The starting design was an antibody Fv modelled against an HTH hxlR-type domain-containing protein from Bacteroidota, with its three heavy-chain CDRs and CDR-L1 resting on a largely helical surface. Every structure and every effect on binding described here came from computation rather than experiment.

Target: MKNSEERPAICPIVKTMRYIGGKWKPIILARIEPGNVRFGRLTVQIPDISRKILTQQLKELEADGLILRHSYNEKPPRVEYELSAVGKTLIPVLTAMNEWATTLDDVK

Starting design: VH: QVQLVQSGAEVKKPGSSVKVSCKASGYSFDDSAINWVRQAPGQGLEYLGIIILVDIEINYNEKFKGRVTITADKSTSTAYMELSSLRSEDTAVYYCARRQLGTDSGSETRYVWGQGTMVTVSS VL: DVVMTQSPLSLPVTLGQPASISCRSSQSLLRADGINFLYWFQQRPGQSPRRLIYQGSNRDSGVPDRFSGSGSGTDFTLKISRVEAEDVGVYYCMQTLGESPTFGQGTKLEIK

Backbone model:
């Protein structure tokens, strides 16, 4: 009887980190939560992210199905972002992560 | 060093319009947001609107929507606020205020204000 | 939109004593990433406003450490540990959560 060979290919936490790992994606998801959010508003609300990095992060979040991008035919064209249904389910997770982190002493 | 220099004081008649300019220097104009705020004599600060230069996103305080027009000219690094149909209660000092965006460090470092432009509306 | 309410509106303080200014918002300014979209400004007599505190509790460059911001969600406080003569002026809280920033009414700090 050999149960040790039945490990999953990917640990669920590793899968989570593939979707939201890194400095920027959790922050961007939190900023998109209200919906109808444009690129410029995101730069105001995350002022230390470069335009290049923000663009790449948004493309990855969209490709992973966590956000929706809406392009409106206006002059000039208007692009807005919102969380997908799956993306919205991450908000309680981010909140829990924040609550846990606020219980820690500052570390260097 | 970041500076915002506003156009000079103006005296206007009721019913006319005023256009206040705000010229930026010492930073990338395209990487900023310009807020417009006014202050009537002896009163608090009142928000008029914002232009976010990254994608030319403009938002107005609903109280002034229809009377306020905010624009910018990237070639001269200048933002403009025009207030139409002036009334005596529009007498105020008008400020532009700038936020730096998209930097590597100190991203919330500066919320720089212009010197203010006095607009007096009298008959 | 988001209504910002300050108290007190007038704050006479003895030199060297602490001062505390309260700011309340009509809705939470806290985002899921733990950031509060709340700012404090100081306007000395005859001058343009100056930012003191960003994102609830961070002092701006060049702001003395006697100024501190605290609070989260809907309730925020600006404290001055020891009031100096140069601190005379009007203090405003401001939110940037919505499409349009909004200010509190202002708190006039005076030396009594």
């Amino acid at each position: 009887m050999k149960n040790s060979e039945e490990r999953p290919a990917i640990c669920p936490i590793v899968k989570t980190m593939r979707y939201i790992g890194g400095k920027w994606k959790p922050i961007i998801l939190a900023r998109i939560e209200p919906g109808n959010v444009r690129f410029g508003r995101l730069t105001v609300q995350i002022p230390d992210i470069s335009r290049k990095i923000l663009t790449q992060q948004l493309k990855e979040l969209e490709a992973d199905g966590l956000i929706l991008r809406h392009s409106y035919n206006e002059k000039p064209p208007r692009v807005e972002y919102e969380l997908s249904a799956v993306g919205k389910t991450l908000i309680p997770v981010l909140t829990a992560m924040n609550e846990w982190a606020t219980t820690l002493d500052d570390v260097k | 060093q970041v500076q915002l220099v506003q156009s000079g004081a103006e005296v206007k008649k009721p019913g006319s319009s005023v256009k206040v300019s705000c010229k930026a220097s010492g930073y990338s104009f395209d990487d900023s947001a310009i807020n417009w705020v006014r202050q009537a004599p002896g009163q608090g600060l009142e928000y008029l609107g914002i232009i976010i230069l990254v994608d030319i996103e403009i938002n107005y305080n609903e109280k002034f929507k229809g009377r306020v027009t905010i624009t910018a000219d990237k070639s001269t690094s200048t933002a403009y606020m025009e207030l139409s149909s002036l009334r005596s209660e529009d007498t105020a000092v008008y400020y532009c205020a700038r936020r730096q965006l998209g930097t590597d460090s100190g991203s919330e470092t500066r919320y720089v204000w212009g010197q203010g432009t006095m607009v007096t509306v009298s008959s | 939109d988001v209504v910002m309410t300050q108290s007190p509106l007038s704050l006479p303080v003895t030199l060297g004593q602490p001062a505390s200014i309260s700011c309340r918002s009509s809705q939470s300014l806290l985002r899921a990433d733990g950031i509060n979209f709340l700012y404090w400004f100081q306007q000395r007599p005859g001058q343009s406003p100056r930012r003191l505190i960003y994102q609830g509790s961070n002092r701006d460059s060049g702001v003395p450490d006697r100024f501190s911001g605290s609070g989260s969600g809907t309730d925020f406080t600006l404290k001055i540990s020891r009031v100096e003569a140069e601190d005379v002026g009007v203090y405003y809280c401001m939110q940037t959560l919505g499409e349009s920033p909004t200010f509190g009414q202002g708190t006039k700090l005076e030396i009594k």

Binder residues are marked HC (heavy chain) or LC (light chain) and numbered sequentially along each chain; unmarked residues belong to the target. At the outset, HC D55 and HC E57 of CDR-H2 formed salt bridges with R38, and HC D31 formed another with R51. HC I52 and HC L101 lay against V44. In CDR-L1, LC D33 paired with target R31, while LC F37 leaned on R31 and Q45.

The first step, HC D104G with LC E99M, improved predicted binding. In CDR-L3, the glutamate had only grazed R41, whereas methionine packed against it, plausibly using the arginine's aliphatic stem. In CDR-H3, the aspartate had made no lasting contact, and glycine brushed the target loop from D48 to S50. Nearby, HC G102 switched its backbone hydrogen bond from P47 to R51. Neither mutation could be credited alone, and both entered the working design.

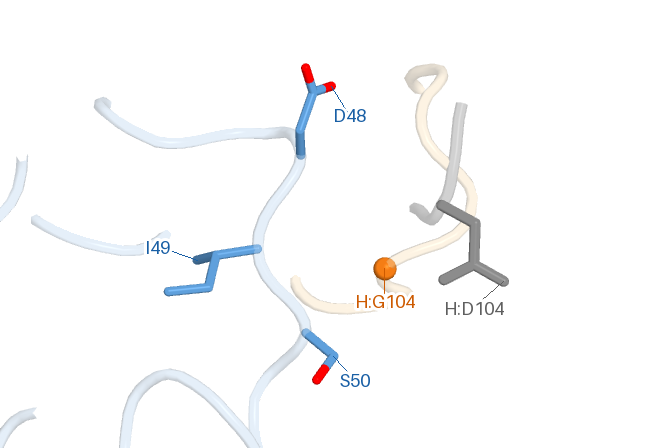
HC D104G is shown with the old residue in gray, the new one in orange and target D48, I49 and S50 in blue. Here and below, any dashes link polar atoms that lie close in one sampled model; the text goes by what most predictions agree on, which may be fewer bonds.

When HC I56D/Y111F was applied, modelled binding persisted essentially unchanged. HC I56 had just reached R38, and aspartate found no stable partner despite its complementary charge. HC position 111 stayed out of contact with either ring. The mutations were set aside.

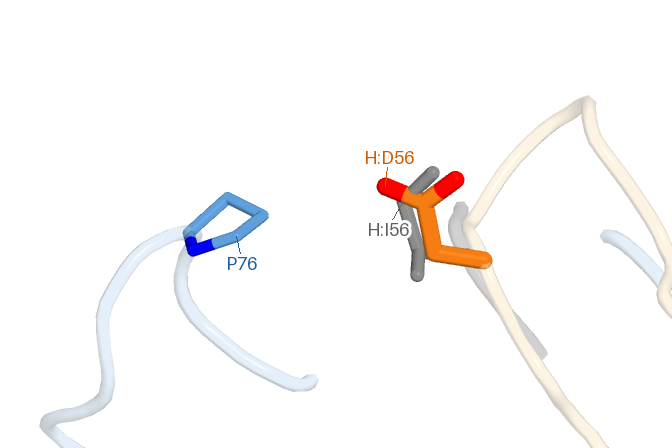
HC I56D is shown with target P76.

In the HC G106N/E108M variant, the predicted association was about as strong as in the working design. Asparagine skimmed D48 as glycine had, and methionine gave up the glutamate's packing against P47. That contact seemed dispensable, but there was no gain to carry forward.

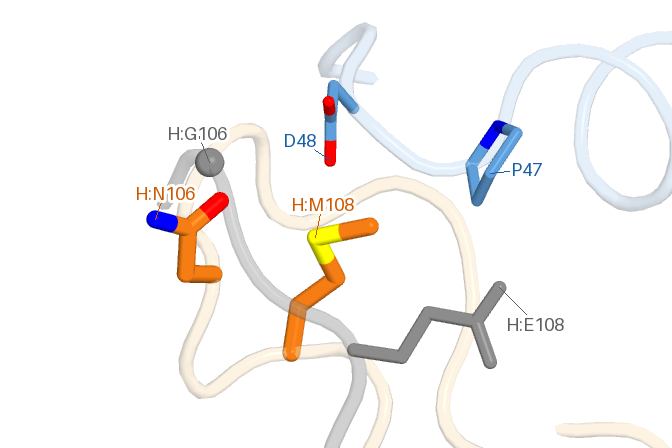
HC G106N/E108M is shown with target P47 and D48.

With LC D33N/F37L introduced, binding was expected to stay about the same. Asparagine remained against I27 but exchanged the salt bridge with target R31 for a hydrogen bond to D48. Leucine settled on P47, replacing the phenylalanine's by then faint contacts with target R31 and Q45. The exchanges may have balanced out, and the working design stood.

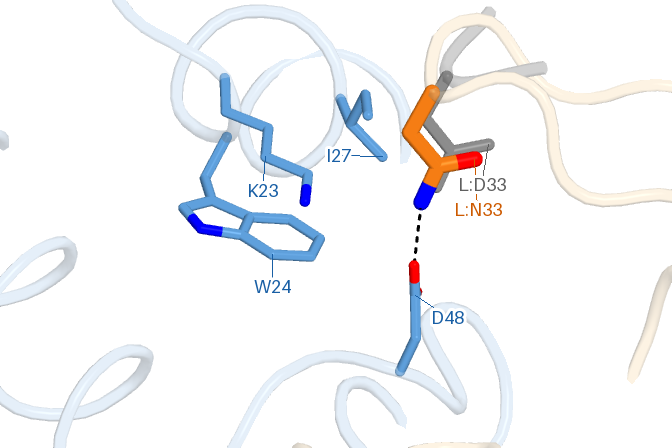
LC D33N is shown with target K23, W24, I27 and D48, with the old binder laid onto the new pose.

Modelling suggested that, upon LC A32V/G98S, the binder retained its affinity. Valine rested on A30, whereas alanine had lightly touched N98, and serine lost the glycine's marginal contact with Q45. Nothing else changed among the contacts, and the pair was not kept.

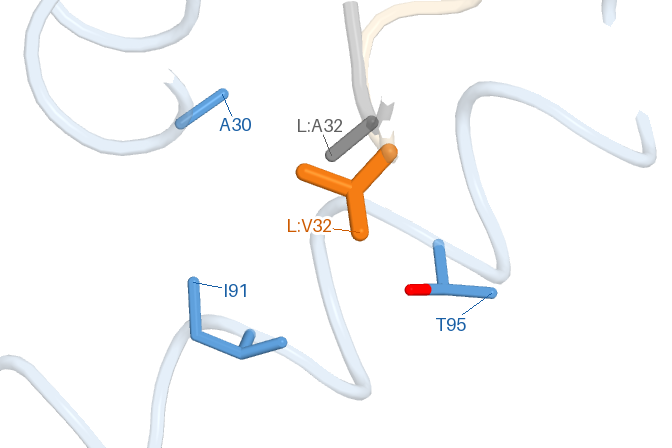
LC A32V is shown with target A30, I91 and T95, with the old binder superimposed on the new pose.

The net prediction for HC T103P with LC R31D was that binding would be unaffected. LC R31 had lain against target R31, placing two positive charges together, and aspartate turned that encounter into a salt bridge. Proline packed on S50, which threonine had only brushed. CDR-H3 also gained hydrogen bonds to D48, but lost the one from HC G102 to R51. Either gains and losses cancelled, or the salt bridge was worth little, as is common where water competes for the charges. Neither mutation was adopted.

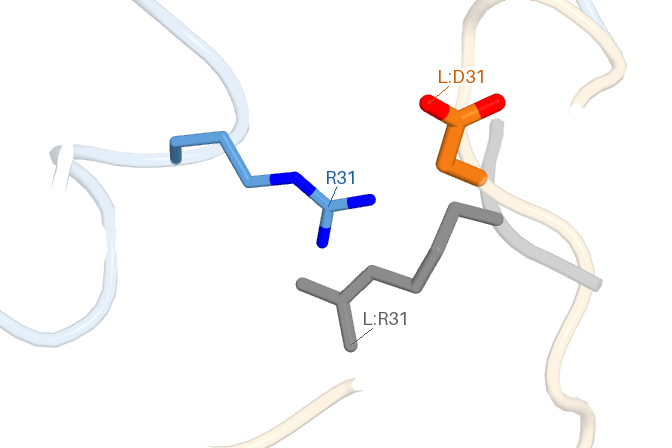
LC R31D is shown with target R31.

When HC T109N and LC R31Y were applied, the modelled hold on the target strengthened. Tyrosine kept the arginine's packing against target R31 without the like charge, extended to P34 and hydrogen-bonded to Q45. Its neighbor LC A32 gained contacts with A30, I91 and N98. The new asparagine only grazed P47, where threonine had made no lasting contact. A broad ring with a polar tip appeared well suited to this mixed patch, although the step did not isolate it. Both mutations joined the working design.

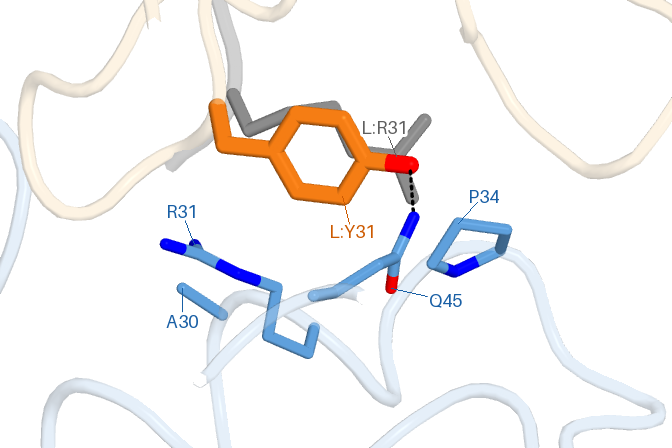
LC R31Y is shown with target A30, R31, P34 and Q45, with the old binder laid onto the new pose.

In the HC E108D/N109T variant, computed binding roughly matched that of the working design, which was left as it was. Both positions lost their slight contact with P47. Because threonine returned to HC position 109 without evident cost, LC Y31 became the likelier source of the preceding gain.

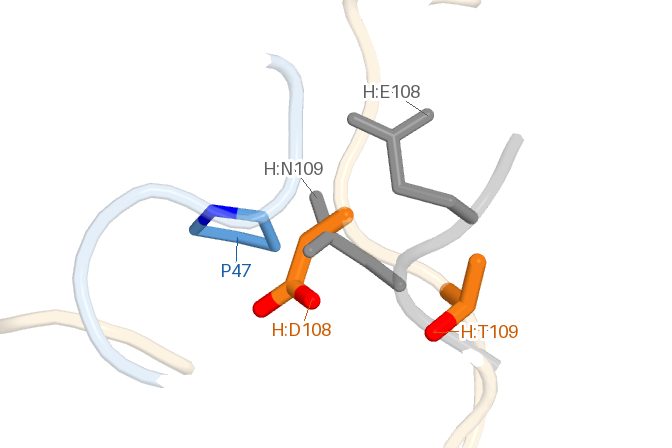
HC E108D/N109T is shown with target P47, with the old binder superimposed on the new pose.

Once HC A33S and LC P101N were introduced, binding was predicted to improve. The direct contacts did not explain why: serine lost the alanine's glancing contact with V44, and LC position 101 engaged the target neither before nor after. Elsewhere, HC E57 gained a salt bridge with R41 and LC Y31 reached A30, while HC V54 left F39. An indirect adjustment of the loops was one possible cause. Both mutations were carried forward.

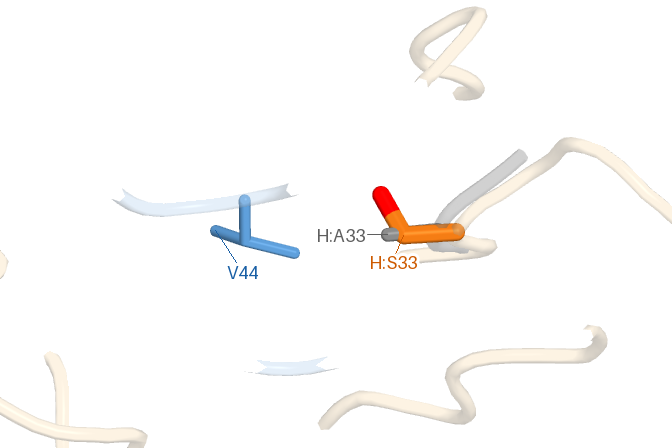
HC A33S is shown with target V44.

Modelling suggested that, upon HC D55Y/G104F, the binder lost a great deal of affinity. HC D55 had held R38 through a salt bridge and a backbone hydrogen bond, and had also bonded to the backbone of G40. Tyrosine replaced all of this with packing against F39. Phenylalanine retained only the D48 portion of the glycine's light contacts, and the bond from HC G102 to R51 disappeared. Either ring could have disturbed a close backbone fit that a smaller residue allowed. The pair was rejected.

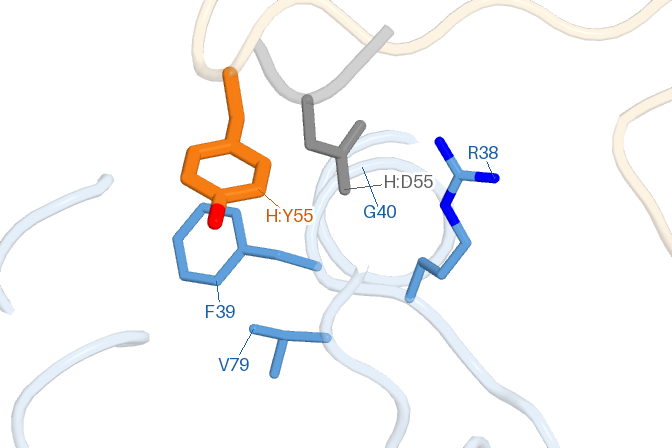
HC D55Y is shown with target R38, F39, G40 and V79.

For HC G102K with LC G98Y, the prediction was poorer binding. Lysine lost the glycine's backbone-to-backbone hydrogen bond with R51 and found nothing in return, while the adjacent HC L101 came away from T43 and V44. Tyrosine packed on P34 instead of skimming Q45, but the pair still fell short and was dropped. Glycine at HC position 102 may have permitted a loop shape that a long, positive side chain disfavored near an arginine.

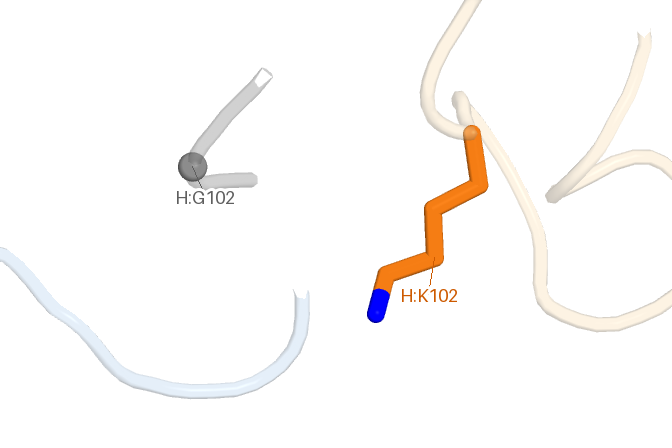
HC G102K is shown with the old binder laid onto the new pose and no target residue close enough to be drawn.

When LC A32Q/G98K was applied, predicted binding held steady. Glutamine preserved the alanine's packing on A30 and I91, and the position added hydrogen bonds to the A30 backbone and to N98. Lysine lost the glycine's faint contact with Q45. The bond from LC Y31 to Q45 and the salt bridge from HC D55 to R38 also lapsed, perhaps offsetting the additions. The working design was unchanged.

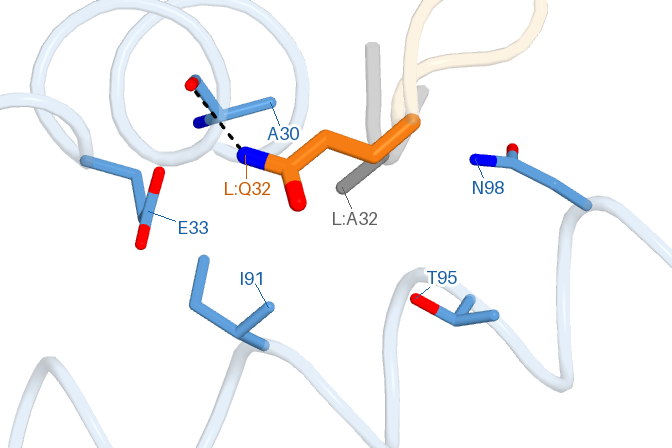
LC A32Q is shown with target A30, E33, I91, T95 and N98.

In the variant combining HC R99G with LC G34H, the modelled association was weaker than in the working design. Glycine lost the arginine's hydrogen bond to the V44 backbone, and histidine lost the slight contact that LC G34 had made with N98. The pose shifted, and HC L101 again left T43 and V44. HC R99 may have helped to seat CDR-H3, though the histidine could also have contributed to the movement. Both mutations were discarded.

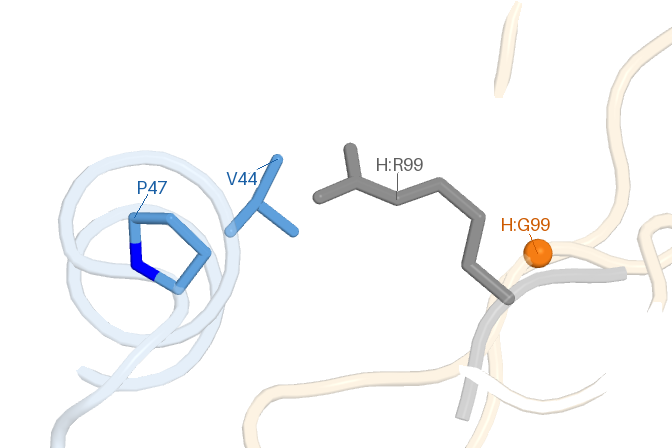
HC R99G is shown with target V44 and P47.

With HC L101Y and LC Y31H introduced, binding was expected to weaken sharply. Histidine still lay against target R31 and now hydrogen-bonded to it, but surrendered the tyrosine's contacts with A30, P34 and Q45. At HC position 101, tyrosine covered T43 and V44 as leucine had. The visible losses pointed to histidine's shorter reach, although a cost from the bulkier HC residue could not be excluded. Neither was retained.

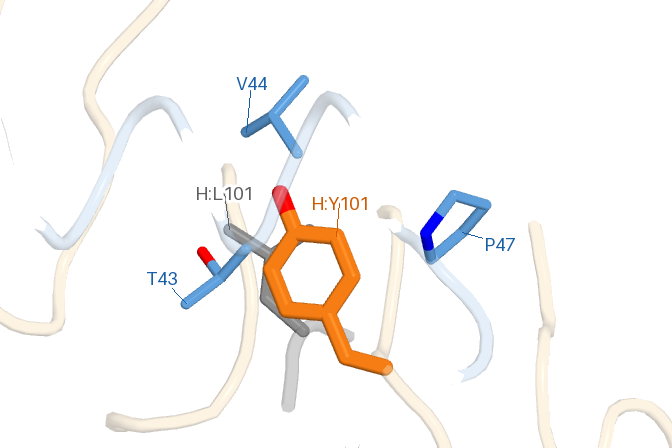
HC L101Y is shown with target T43, V44 and P47.

Modelling suggested that, upon HC G106P with LC A32L, the binder kept about the same affinity. Proline packed against D48, which glycine had only brushed, and leucine added E33 to the alanine's contacts with A30 and I91. As with glutamine at that position, the bond from LC Y31 to Q45 and the salt bridge from HC D55 to R38 were lost. The extra packing brought no net predicted benefit, and the pair was left out.

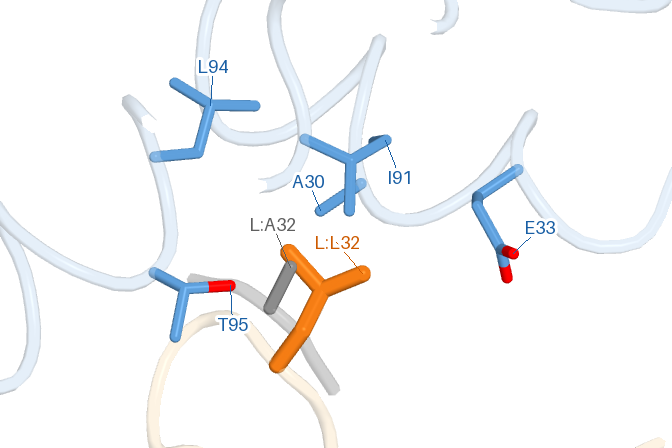
LC A32L is shown with target A30, E33, I91, L94 and T95.

The best design overall carried HC A33S/D104G/T109N and LC R31Y/E99M/P101N. It was predicted to bind far better than the starting design, and its interface was modelled with confidence.

Final design: VH: QVQLVQSGAEVKKPGSSVKVSCKASGYSFDDSSINWVRQAPGQGLEYLGIIILVDIEINYNEKFKGRVTITADKSTSTAYMELSSLRSEDTAVYYCARRQLGTGSGSENRYVWGQGTMVTVSS VL: DVVMTQSPLSLPVTLGQPASISCRSSQSLLYADGINFLYWFQQRPGQSPRRLIYQGSNRDSGVPDRFSGSGSGTDFTLKISRVEAEDVGVYYCMQTLGMSNTFGQGTKLEIK

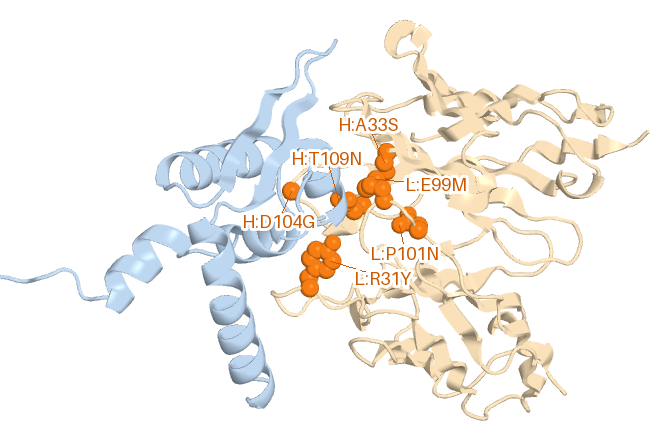
The whole final complex is shown with the target in pale blue, the binder in pale orange and the side chains that differ from the start as orange spheres.

The predictions favored a binder that met this target's arginines with both charge and packing. Acidic residues at HC positions 31, 55 and 57 paired with R51, R38 and R41, respectively, and LC M99 lay against R41. HC D55 probably mattered for more than its charge, since its salt bridge lapsed in several neutral steps. Aliphatic HC I52 and HC L101 covered V44, while HC R99 and a glycine at HC position 102 bonded to the target backbone. At LC position 31, the favored residue was tyrosine, which spanned target A30, R31, P34 and Q45 as arginine, aspartate and histidine did not. Alanine sufficed beside it at LC position 32, where larger residues brought no net gain.

With the caution that all mutations came in pairs, the predictions argued against aromatic rings at HC positions 55 and 104, lysine at HC position 102, removing the side chain of HC R99 and shortening LC Y31. They favored keeping HC L101 seated on T43 and V44 and preserving the hydrogen bonds to the target backbone over adding bulk at the edges.